A binder for this site on the Acinetobacter DUF4240 domain-containing protein had to satisfy two kinds of chemistry at once. Aromatic and aliphatic side chains on the target's helices and strands offered surface to bury, but among them lay charged and polar groups, which are costly to take out of water unless they find a new partner.

The target sequence: MNYEIKNSYFHKIIRDQKFSEFSEVRYSCFLILDYLIVAGRDLEVSFSFDELRENIDQKISDEDFITSVFYLTREDIKILDQGFSAWKAVEDRYVEVRKEKVLRMINSKQFSHPYTGIELTEDQFFEEVIPFFAVTKYFLDHKNDSI

The starting design, a 72-residue helical minibinder: MSRRRRRERERELPKRIEKVIELMEEFAERARRAGPRGWISLALYINALVDEYDDDKLFRKAVSYVREVRRR

The two are predicted to dock like this:
């Protein structure tokens, strides 16, 4: 599909990025951005990886899609923040785990479930503590700005 | 940020980046053995590791590792 680049603050930022020789990465960034402009209404809205993936053209490869997510979370673009969550049985939902806690467990190689305290293997930890995404305040402040 | 704290951070930055690269290599190796869902999760963990830094070389290395895992 031919994508018509819009005249918005973030569309310009993505357009001006130097996407090396990665096939559909820029296109994927634009599609995610367009989705987030509508669906990313406030800081309380969160997205799973699957939710983002299924709302974007399925013909884009997973590696191009994931690469585009890397760009959108990059500090100088900062449309998305990536966080982590784990199942909290008391609340019957996934609840955000502090990133510092996750990174500390990775660095120490001492893994436990963030909410039960049960010791986990490394593989179990990566299955139990899953990434999620939210738009940033920076995104919300500028998403409707034109060039 | 104090002058002393900034100087300490500047001296420690190469060691932190080297540690991050080592972790990325570990995650990439695990992802090569993982099933489809496992490699996606590990790729996003790699992103979390690099997201702490504003470093273009580190970012490109992270992208390279993720894309190499898909070349089974």
């Amino acid at each position: 599909m031919n994508y018509e680049i819009k005249n918005s603050y973030f569309h310009k930022i993505i357009r001006d990025q130097k996407f090396s020789e990665f096939s559909e990465v820029r296109y994927s960034c634009f599609l995610i951005l367009d989705y987030l402009i509508v669906a990313g209404r406030d800081l309380e809205v969160s997205f799973s990886f699957d939710e983002l993936r299924e709302n974007i053209d399925q013909k884009i490869s997973d590696e191009d899609f994931i690469t585009s997510v890397f760009y959108l979370t990059r500090e100088d673009i900062k449309i998305l923040d990536q966080g982590f969550s784990a199942w909290k049985a008391v609340e019957d939902r996934y609840v955000e785990v502090r990133k510092e806690k996750v990174l500390r467990m990775i660095n120490s190689k001492q893994f436990s479930h963030p909410y039960t305290g049960i010791e986990l293997t490394e593989d179990q930890f990566f299955e139990e503590v899953i990434p999620f995404f939210a738009v940033t305040k920076y995104f919300l402040d500028h998403k409707n700005d034109s060039i | 940020m104090s002058r002393r704290r900034r100087r300490e951070r500047e001296r420690e930055l190469p060691k932190r980046i080297e540690k991050v690269i080592e972790l990325m290599e570990e995650f990439a190796e695990r992802a090569r053995r993982a099933g489809p869902r496992g490699w996606i999760s590990l790729a996003l963990y790699i992103n979390a590791l690099v997201d702490e830094y504003d470093d273009d070389k580190l970012f490109r290395k992270a992208v390279s590792y993720v894309r190499e895992v898909r070349r089974r």

The binder's third helix ran through the middle of the site, meeting target F49, I66, F70 and F84. Its second helix lay against target I106, K109 and F126, and its fourth against the stretch from target E63 to R74. Each candidate was made from the running best and compared with it. All structures and changes in binding here came from prediction, and none from measurement.

## Candidate 1: D51N

Binder D51, in the third helix, formed a salt bridge with target K99. Swapping in D51N was predicted to make a stronger binder, and it became the running best.

The asparagine hydrogen-bonded to both the backbone and the side chain of target T73. Unlike a carboxylate, an amide can donate hydrogen bonds, which probably suited this spot better.

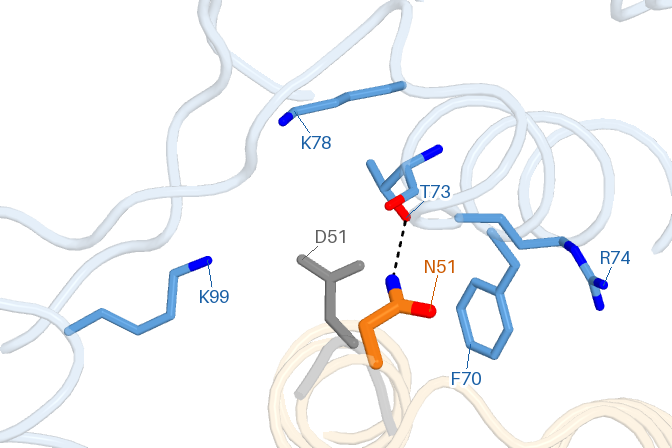
D51N near target T73 and K99, with the old side chain gray, the new one orange and target residues blue. Here and below, any dashes link polar atoms that lie close in one sampled model; the description keeps to bonds found in a majority of the models.

## Candidate 2: A43M/E52K

In the same helix, A43 rested against target I66, and E52 against target L103. A43M/E52K vs. the running best: stronger in the prediction, so both were carried forward.

M43 only grazed target I66 and F70, and K52 target E100 and L103. A positive charge near target E100 may have helped, but such light contacts did not clearly explain the gain.

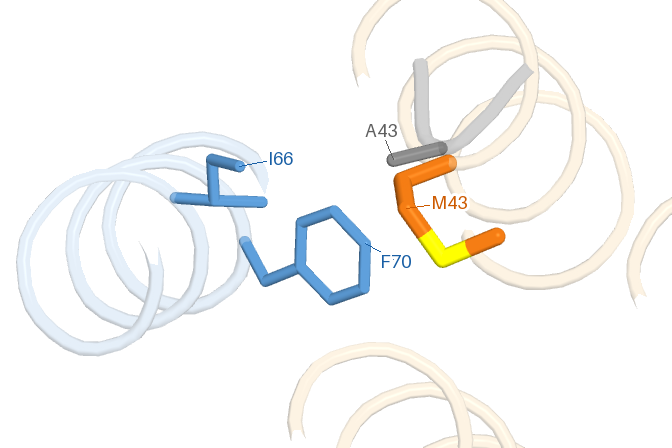
A43M beside target I66 and F70.

## Candidate 3: L44Q/N47T

In the third helix, L44 nestled among target F49, P131 and F133, with a backbone hydrogen bond to Q82. Binder N47 touched target F70 and hydrogen-bonded to T73 and Q82. For the L44Q/N47T variant, binding was expected to be far weaker than the running best's.

Both new residues still touched the target, but those hydrogen bonds were gone. Burying a polar glutamine among hydrophobic residues and losing the asparagine's reach could each have been costly.

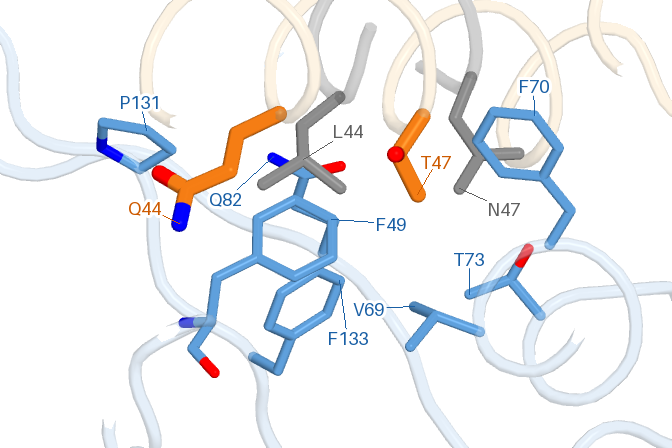
L44Q/N47T with target F49, F70, T73, Q82, P131 and F133.

## Candidate 4: F27V/L44I

F27, in the second helix, contacted target I106 and F126, while L44 lay against target F49, P131 and F133. Given F27V/L44I, the model expected diminished binding.

V27 fell out of contact, and I44 kept target Q82 and P131 but lost F49 and F133. Both side chains branch close to the backbone, so they probably lacked reach despite being hydrophobic.

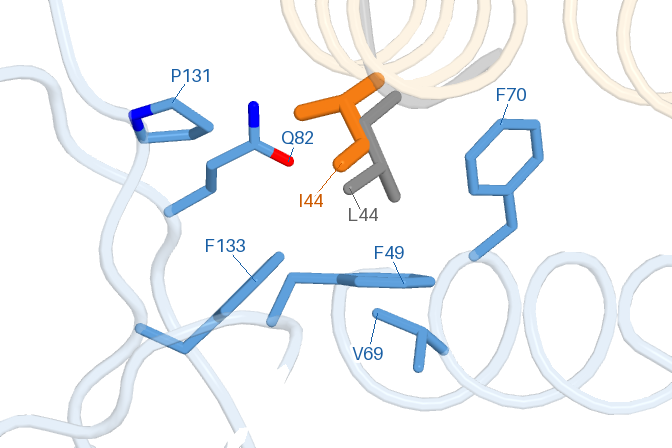
L44I among target F49, Q82, P131 and F133.

## Candidate 5: V63L/R67K/R70M

In the fourth helix, V63 touched target T67, and R67 lay against target F22 and E63 while bonding to D64 and T67. Binder R70, just beyond the helix, paired with target E63. Swapping in V63L/R67K/R70M left a far weaker predicted binder.

L63 met target F70 and Y71, K67 only brushed target F22 and E63, and M70 lay uncharged against target D62 and E63. Losing the arginines' salt bridges to this acidic patch was a likely cause.

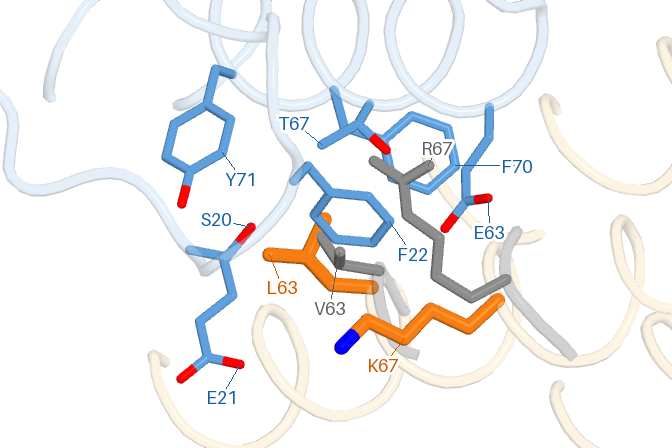
R67K and V63L with target F22, E63, T67, F70 and Y71.

## Candidate 6: Y45F

Y45, in the third helix, set its ring against target F84, I106 and F126 and hydrogen-bonded to the backbone of V129. Y45F vs. the running best: equivalent in predicted binding, and not adopted.

Phenylalanine kept those ring contacts and touched target V129. The hydroxyl apparently added little, perhaps because its bond only repaid the cost of leaving water.

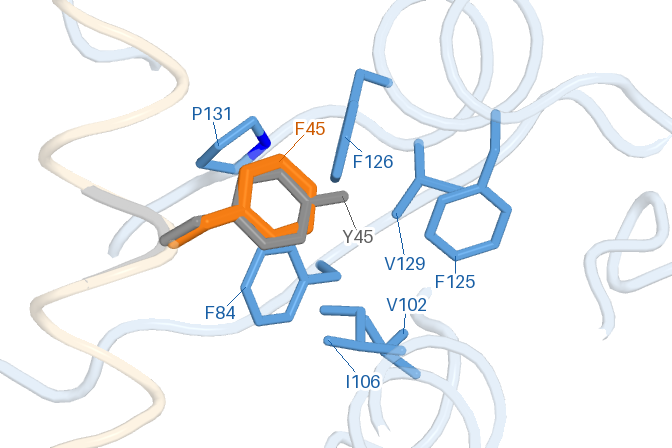
Y45F among target F84, I106, F126 and V129.

## Candidate 7: E26Q/F59L

E26, in the second helix, formed a salt bridge with target K109, and F59, in the fourth, leaned on target F70, Y71 and R74. For this variant, expected binding was far weaker than the running best's.

The binder could not be placed reliably, so its new contacts were unknown. Removing the charge, the aromatic ring or both may have been responsible.

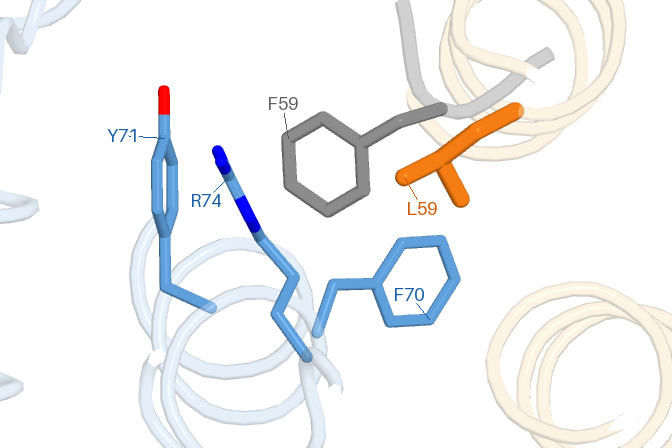
F59L laid onto the earlier design's pose, near target F70, Y71 and R74.

## Candidate 8: K15R

K15 sat in a binder loop without any lasting hold on the target. Given K15R, the model expected essentially unaltered binding, and the running best stayed.

Arginine found no partner either, consistent with a replacement that conserved charge away from the interface.

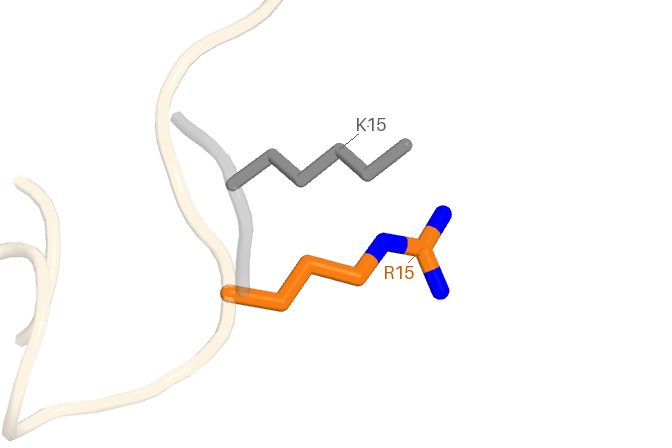
K15R, with the old binder laid onto the new pose and no target residue close enough to draw.

## Candidate 9: E26V/R37F/R67Y

Binder E26, R37 and R67, on successive helices, formed salt bridges with target K109, D50 and D64, respectively. Swapping in E26V/R37F/R67Y was predicted to leave a much weaker binder.

No trustworthy arrangement of the complex emerged. Neutral side chains could not have replaced those charge pairs, a plausible cost, though each replacement's share was unknown.

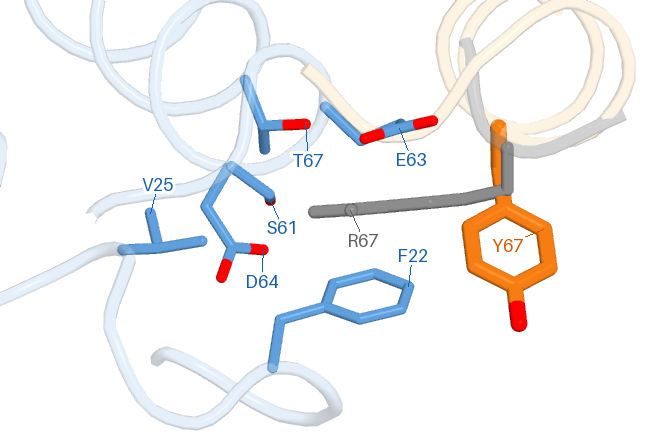
R67Y laid onto the earlier design's pose, near target F22, E63, D64 and T67.

## Candidate 10: L23F

L23, in the second helix, rested on target I106. L23F vs. the running best: far weaker, as modelled.

Phenylalanine touched target N107 instead, and distant binder R67 lost its contact with target E63. The rigid ring probably could not fit where leucine had, so added hydrophobic surface brought no better packing.

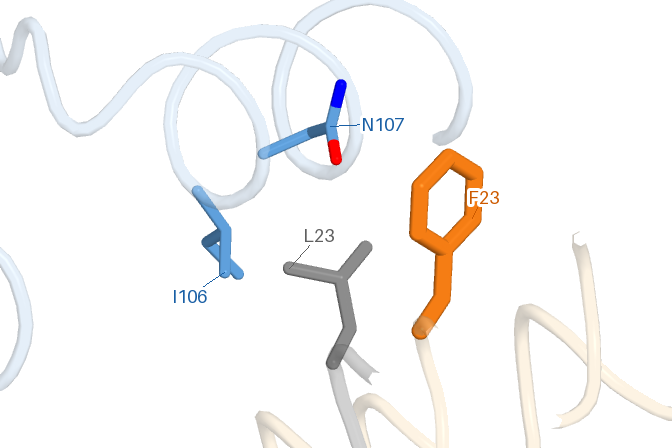
L23F beside target I106 and N107.

## Candidate 11: K19R/F27L/Y45F

In the second helix, K19 skimmed target N107, and F27 met target I106 and F126. Binder Y45 still lay against target F84, I106 and F126, bonded to V129. For the K19R/F27L/Y45F variant, binding was expected to be stronger than the running best's, and all three were kept.

R19 hydrogen-bonded to the backbone and side chain of target N107, despite the like charge of target K109 nearby. L27 retained target F126, and F45 added target V102, V129 and P131 to its ring contacts. Since Y45F alone had changed little, the gain probably required at least one of its companions.

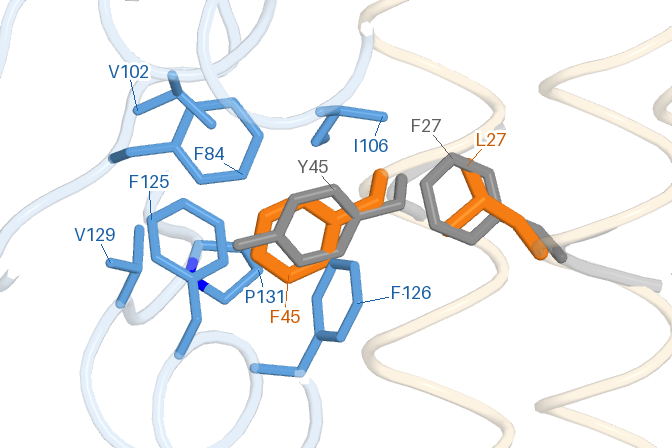
Y45F and F27L with target F84, V102, I106, F126, V129 and P131.

## Candidate 12: R9M

R9, in the first helix, made glancing contact with target N107. Given R9M, predicted binding was about the same, and the replacement was set aside.

Methionine did not engage the target, and binder loop residues E12 and L13 lost contacts. This edge of the interface seemed to contribute little.

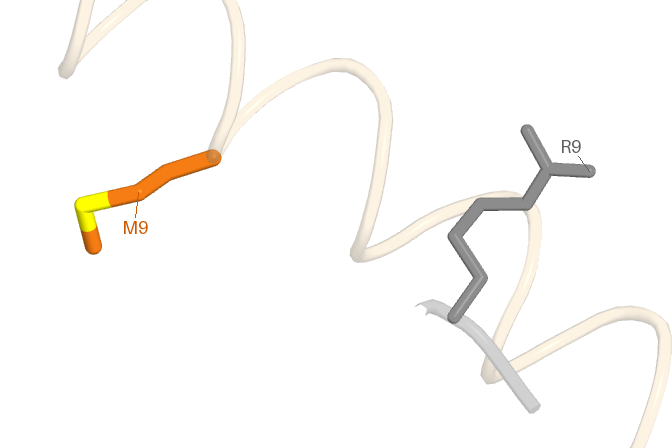
R9M, with the old binder laid onto the new pose and no target residue near enough to show.

## Candidate 13: L23R/L49F

L23 now touched target I106 and N107, while L49, in the third helix, touched target L103. Swapping in L23R/L49F left a roughly equal predicted binder, so the running best stood.

R23 hydrogen-bonded to the backbone of target N107, but left I106 and approached the positive K109. The binder's new F49 reached target L103, I106 and N107, perhaps making up for the packing lost at position 23.

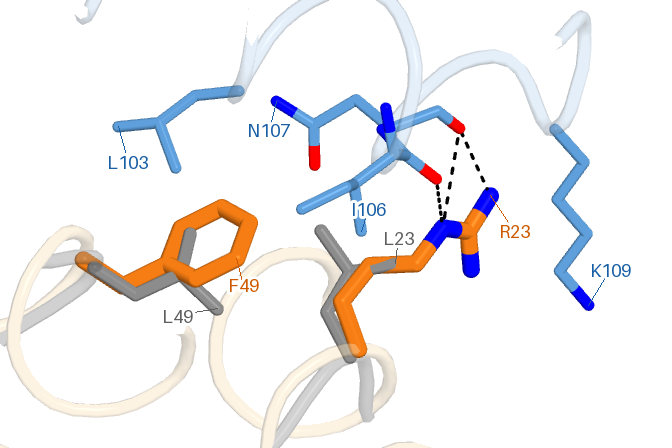
L23R/L49F with target L103, I106, N107 and K109.

## Candidate 14: F45L/N47T

Binder F45 filled the pocket formed by target F84, V102, I106, F126, V129 and P131, and binder N47 bonded to target T73 and Q82 beside F70. F45L/N47T vs. the running best: far weaker by prediction.

L45 reached only target F84, V102 and L103, and T47 only target F70. An underfilled pocket and missing hydrogen bonds probably both mattered.

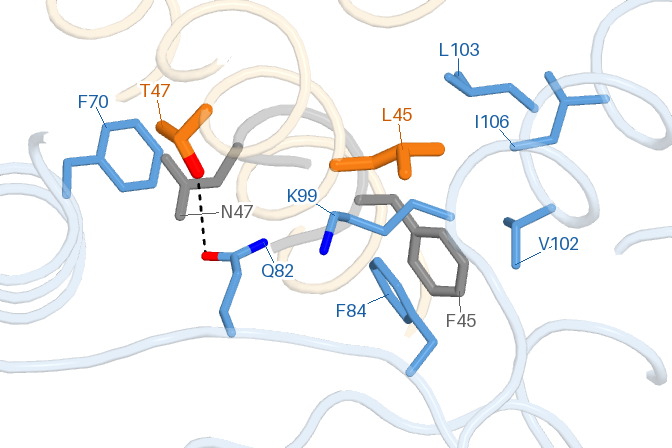
F45L/N47T with target F70, Q82, F84, V102, L103 and I106.

## Candidate 15: L49R/K52N

L49 and K52, a turn apart in the third helix, both lay against target L103. For this variant, binding was expected to fall far below the running best's.

The modelled placement was too uncertain for contacts to be read. Arginine may have forced a charge onto a hydrophobic surface, while asparagine lacked lysine's long carbon chain.

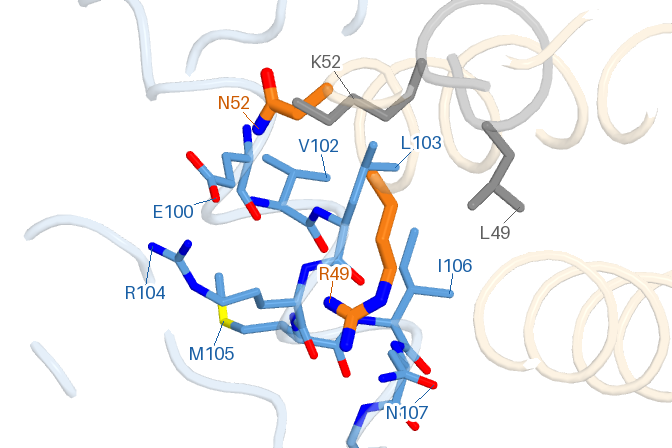
K52N and L49R laid onto the earlier design's pose, near target E100, L103 and I106.

## Candidate 16: R9Y/F45L

Binder R9 lightly touched target N107, and binder F45 occupied the pocket between target F84 and F126. Given R9Y/F45L, the model expected diminished binding.

Y9 made no lasting contact, L45 met only target F84 and L103, and the binder shifted on the target. Position 9 had tolerated methionine, making the lost ring the likelier cause, although F45L was never tried alone.

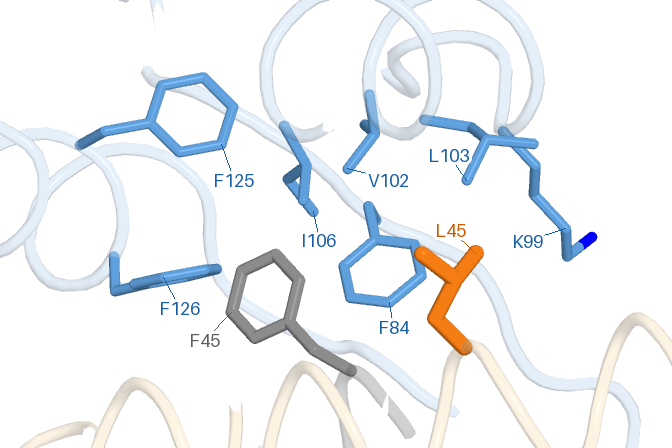
F45L with target F84, V102, L103, I106 and F126.

## Candidate 17: P14N/D54Y/A62W

Binder loop residues P14 and D54 touched target N107 and E75, respectively, and A62, in the fourth helix, touched target F70. Swapping in P14N/D54Y/A62W was predicted to weaken the binder greatly.

N14 lost contact, Y54 hydrogen-bonded to target R74, and W62 stayed on target F70. These contacts did not explain so large a drop, though a looser loop or a crowded tryptophan might have contributed.

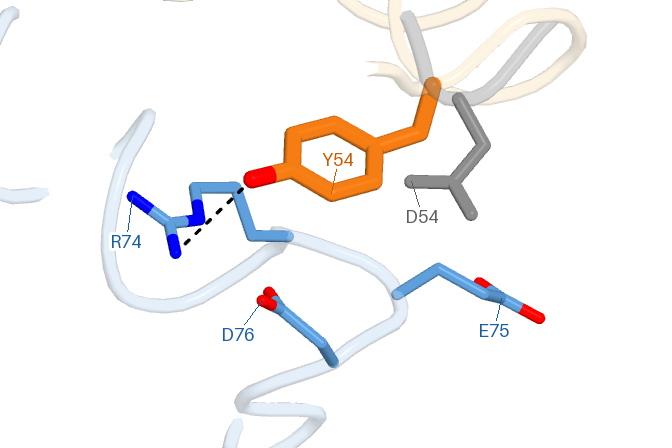
D54Y beside target R74, E75 and D76.

## Candidate 18: E12D/R30P/F59I

Loop residue E12 had a backbone hydrogen bond to target N107. R30, in the second helix, paired with target E122 and D123 and touched F126, while binder F59 met target F70, Y71 and R74. E12D/R30P/F59I vs. the running best: far weaker in computed binding.

The binder shifted, D12 disengaged, P30 made no salt bridges, and I59 only skimmed target F70 and R74. Proline, which lacks a backbone hydrogen bond donor, may also have distorted the helix.

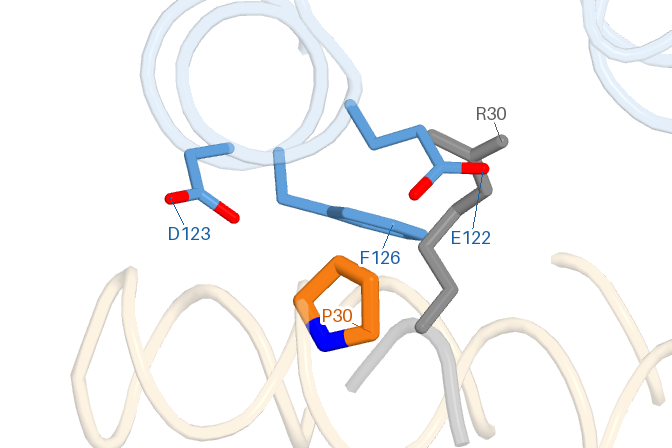
R30P near target E122, D123 and F126, with the old binder laid onto the new pose.

## Candidate 19: E12K/R37W

Binder E12 had its backbone bond to target N107, and R37, early in the third helix, paired with target D50. For the E12K/R37W variant, expected binding was on par with the running best's, and neither was kept.

K12 preserved the backbone bond and touched target R104, while W37 had no stable partner. The salt bridge to target D50 seemed dispensable, unless the lysine compensated for it.

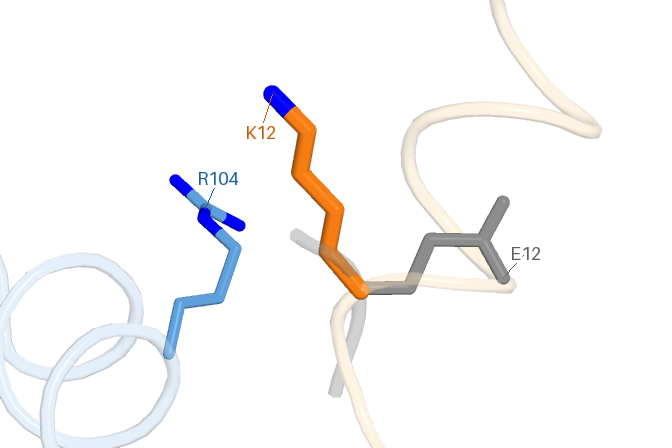
E12K beside target R104.

## The final design and what the predictions favored

The best design overall was candidate 11, carrying K19R/F27L/A43M/Y45F/D51N/E52K. It was predicted to bind far better than the start, with a confidently modelled interface.

Its sequence: MSRRRRRERERELPKRIERVIELMEELAERARRAGPRGWISLMLFINALVNKYDDDKLFRKAVSYVREVRRR

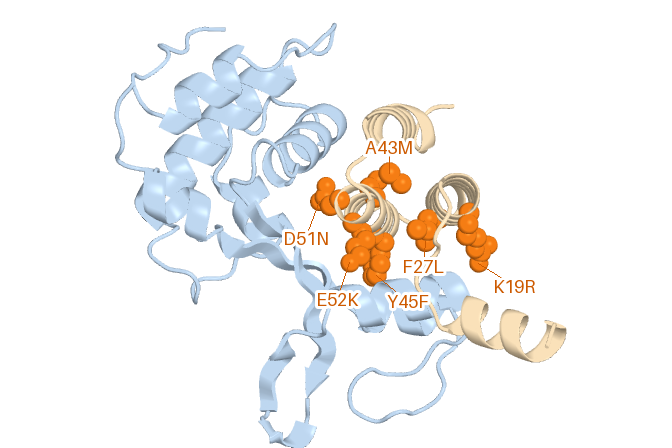
The whole final complex, with the target pale blue, the binder pale orange and side chains that differ from the start as orange spheres.

At the center, the predictions favored a third helix that combined fitted hydrophobic side chains with neutral amides. Leucine at binder position 44 reached target F49, P131 and F133, and an aromatic ring at 45, with no need for a hydroxyl, filled the pocket around target F84 and F126. Asparagine at 47 bonded to target T73 and Q82, and asparagine at 51 to T73. Of the improvements, only D51N was isolated.

On the flanks, the favored design placed leucines at 23, 27 and 49 against target I106, F126 and L103, respectively, and phenylalanine at 59 against target F70 and Y71. Long, charged side chains served the rim: R19 for target N107, E26 for target K109, R30 for target E122 and D123, and R67 for target D64. Most of this evidence came from combined replacements, so it supported the pattern more firmly than any one residue.

Binder positions 9, 12, 15 and 37 tolerated some change. The predictions argued against phenylalanine at 23, and against combinations that put glutamine or isoleucine at 44, threonine at 47, arginine at 49 or proline at 30, removed the rings at 45 or 59, or gave up the salt bridges at 26, 30 or 67.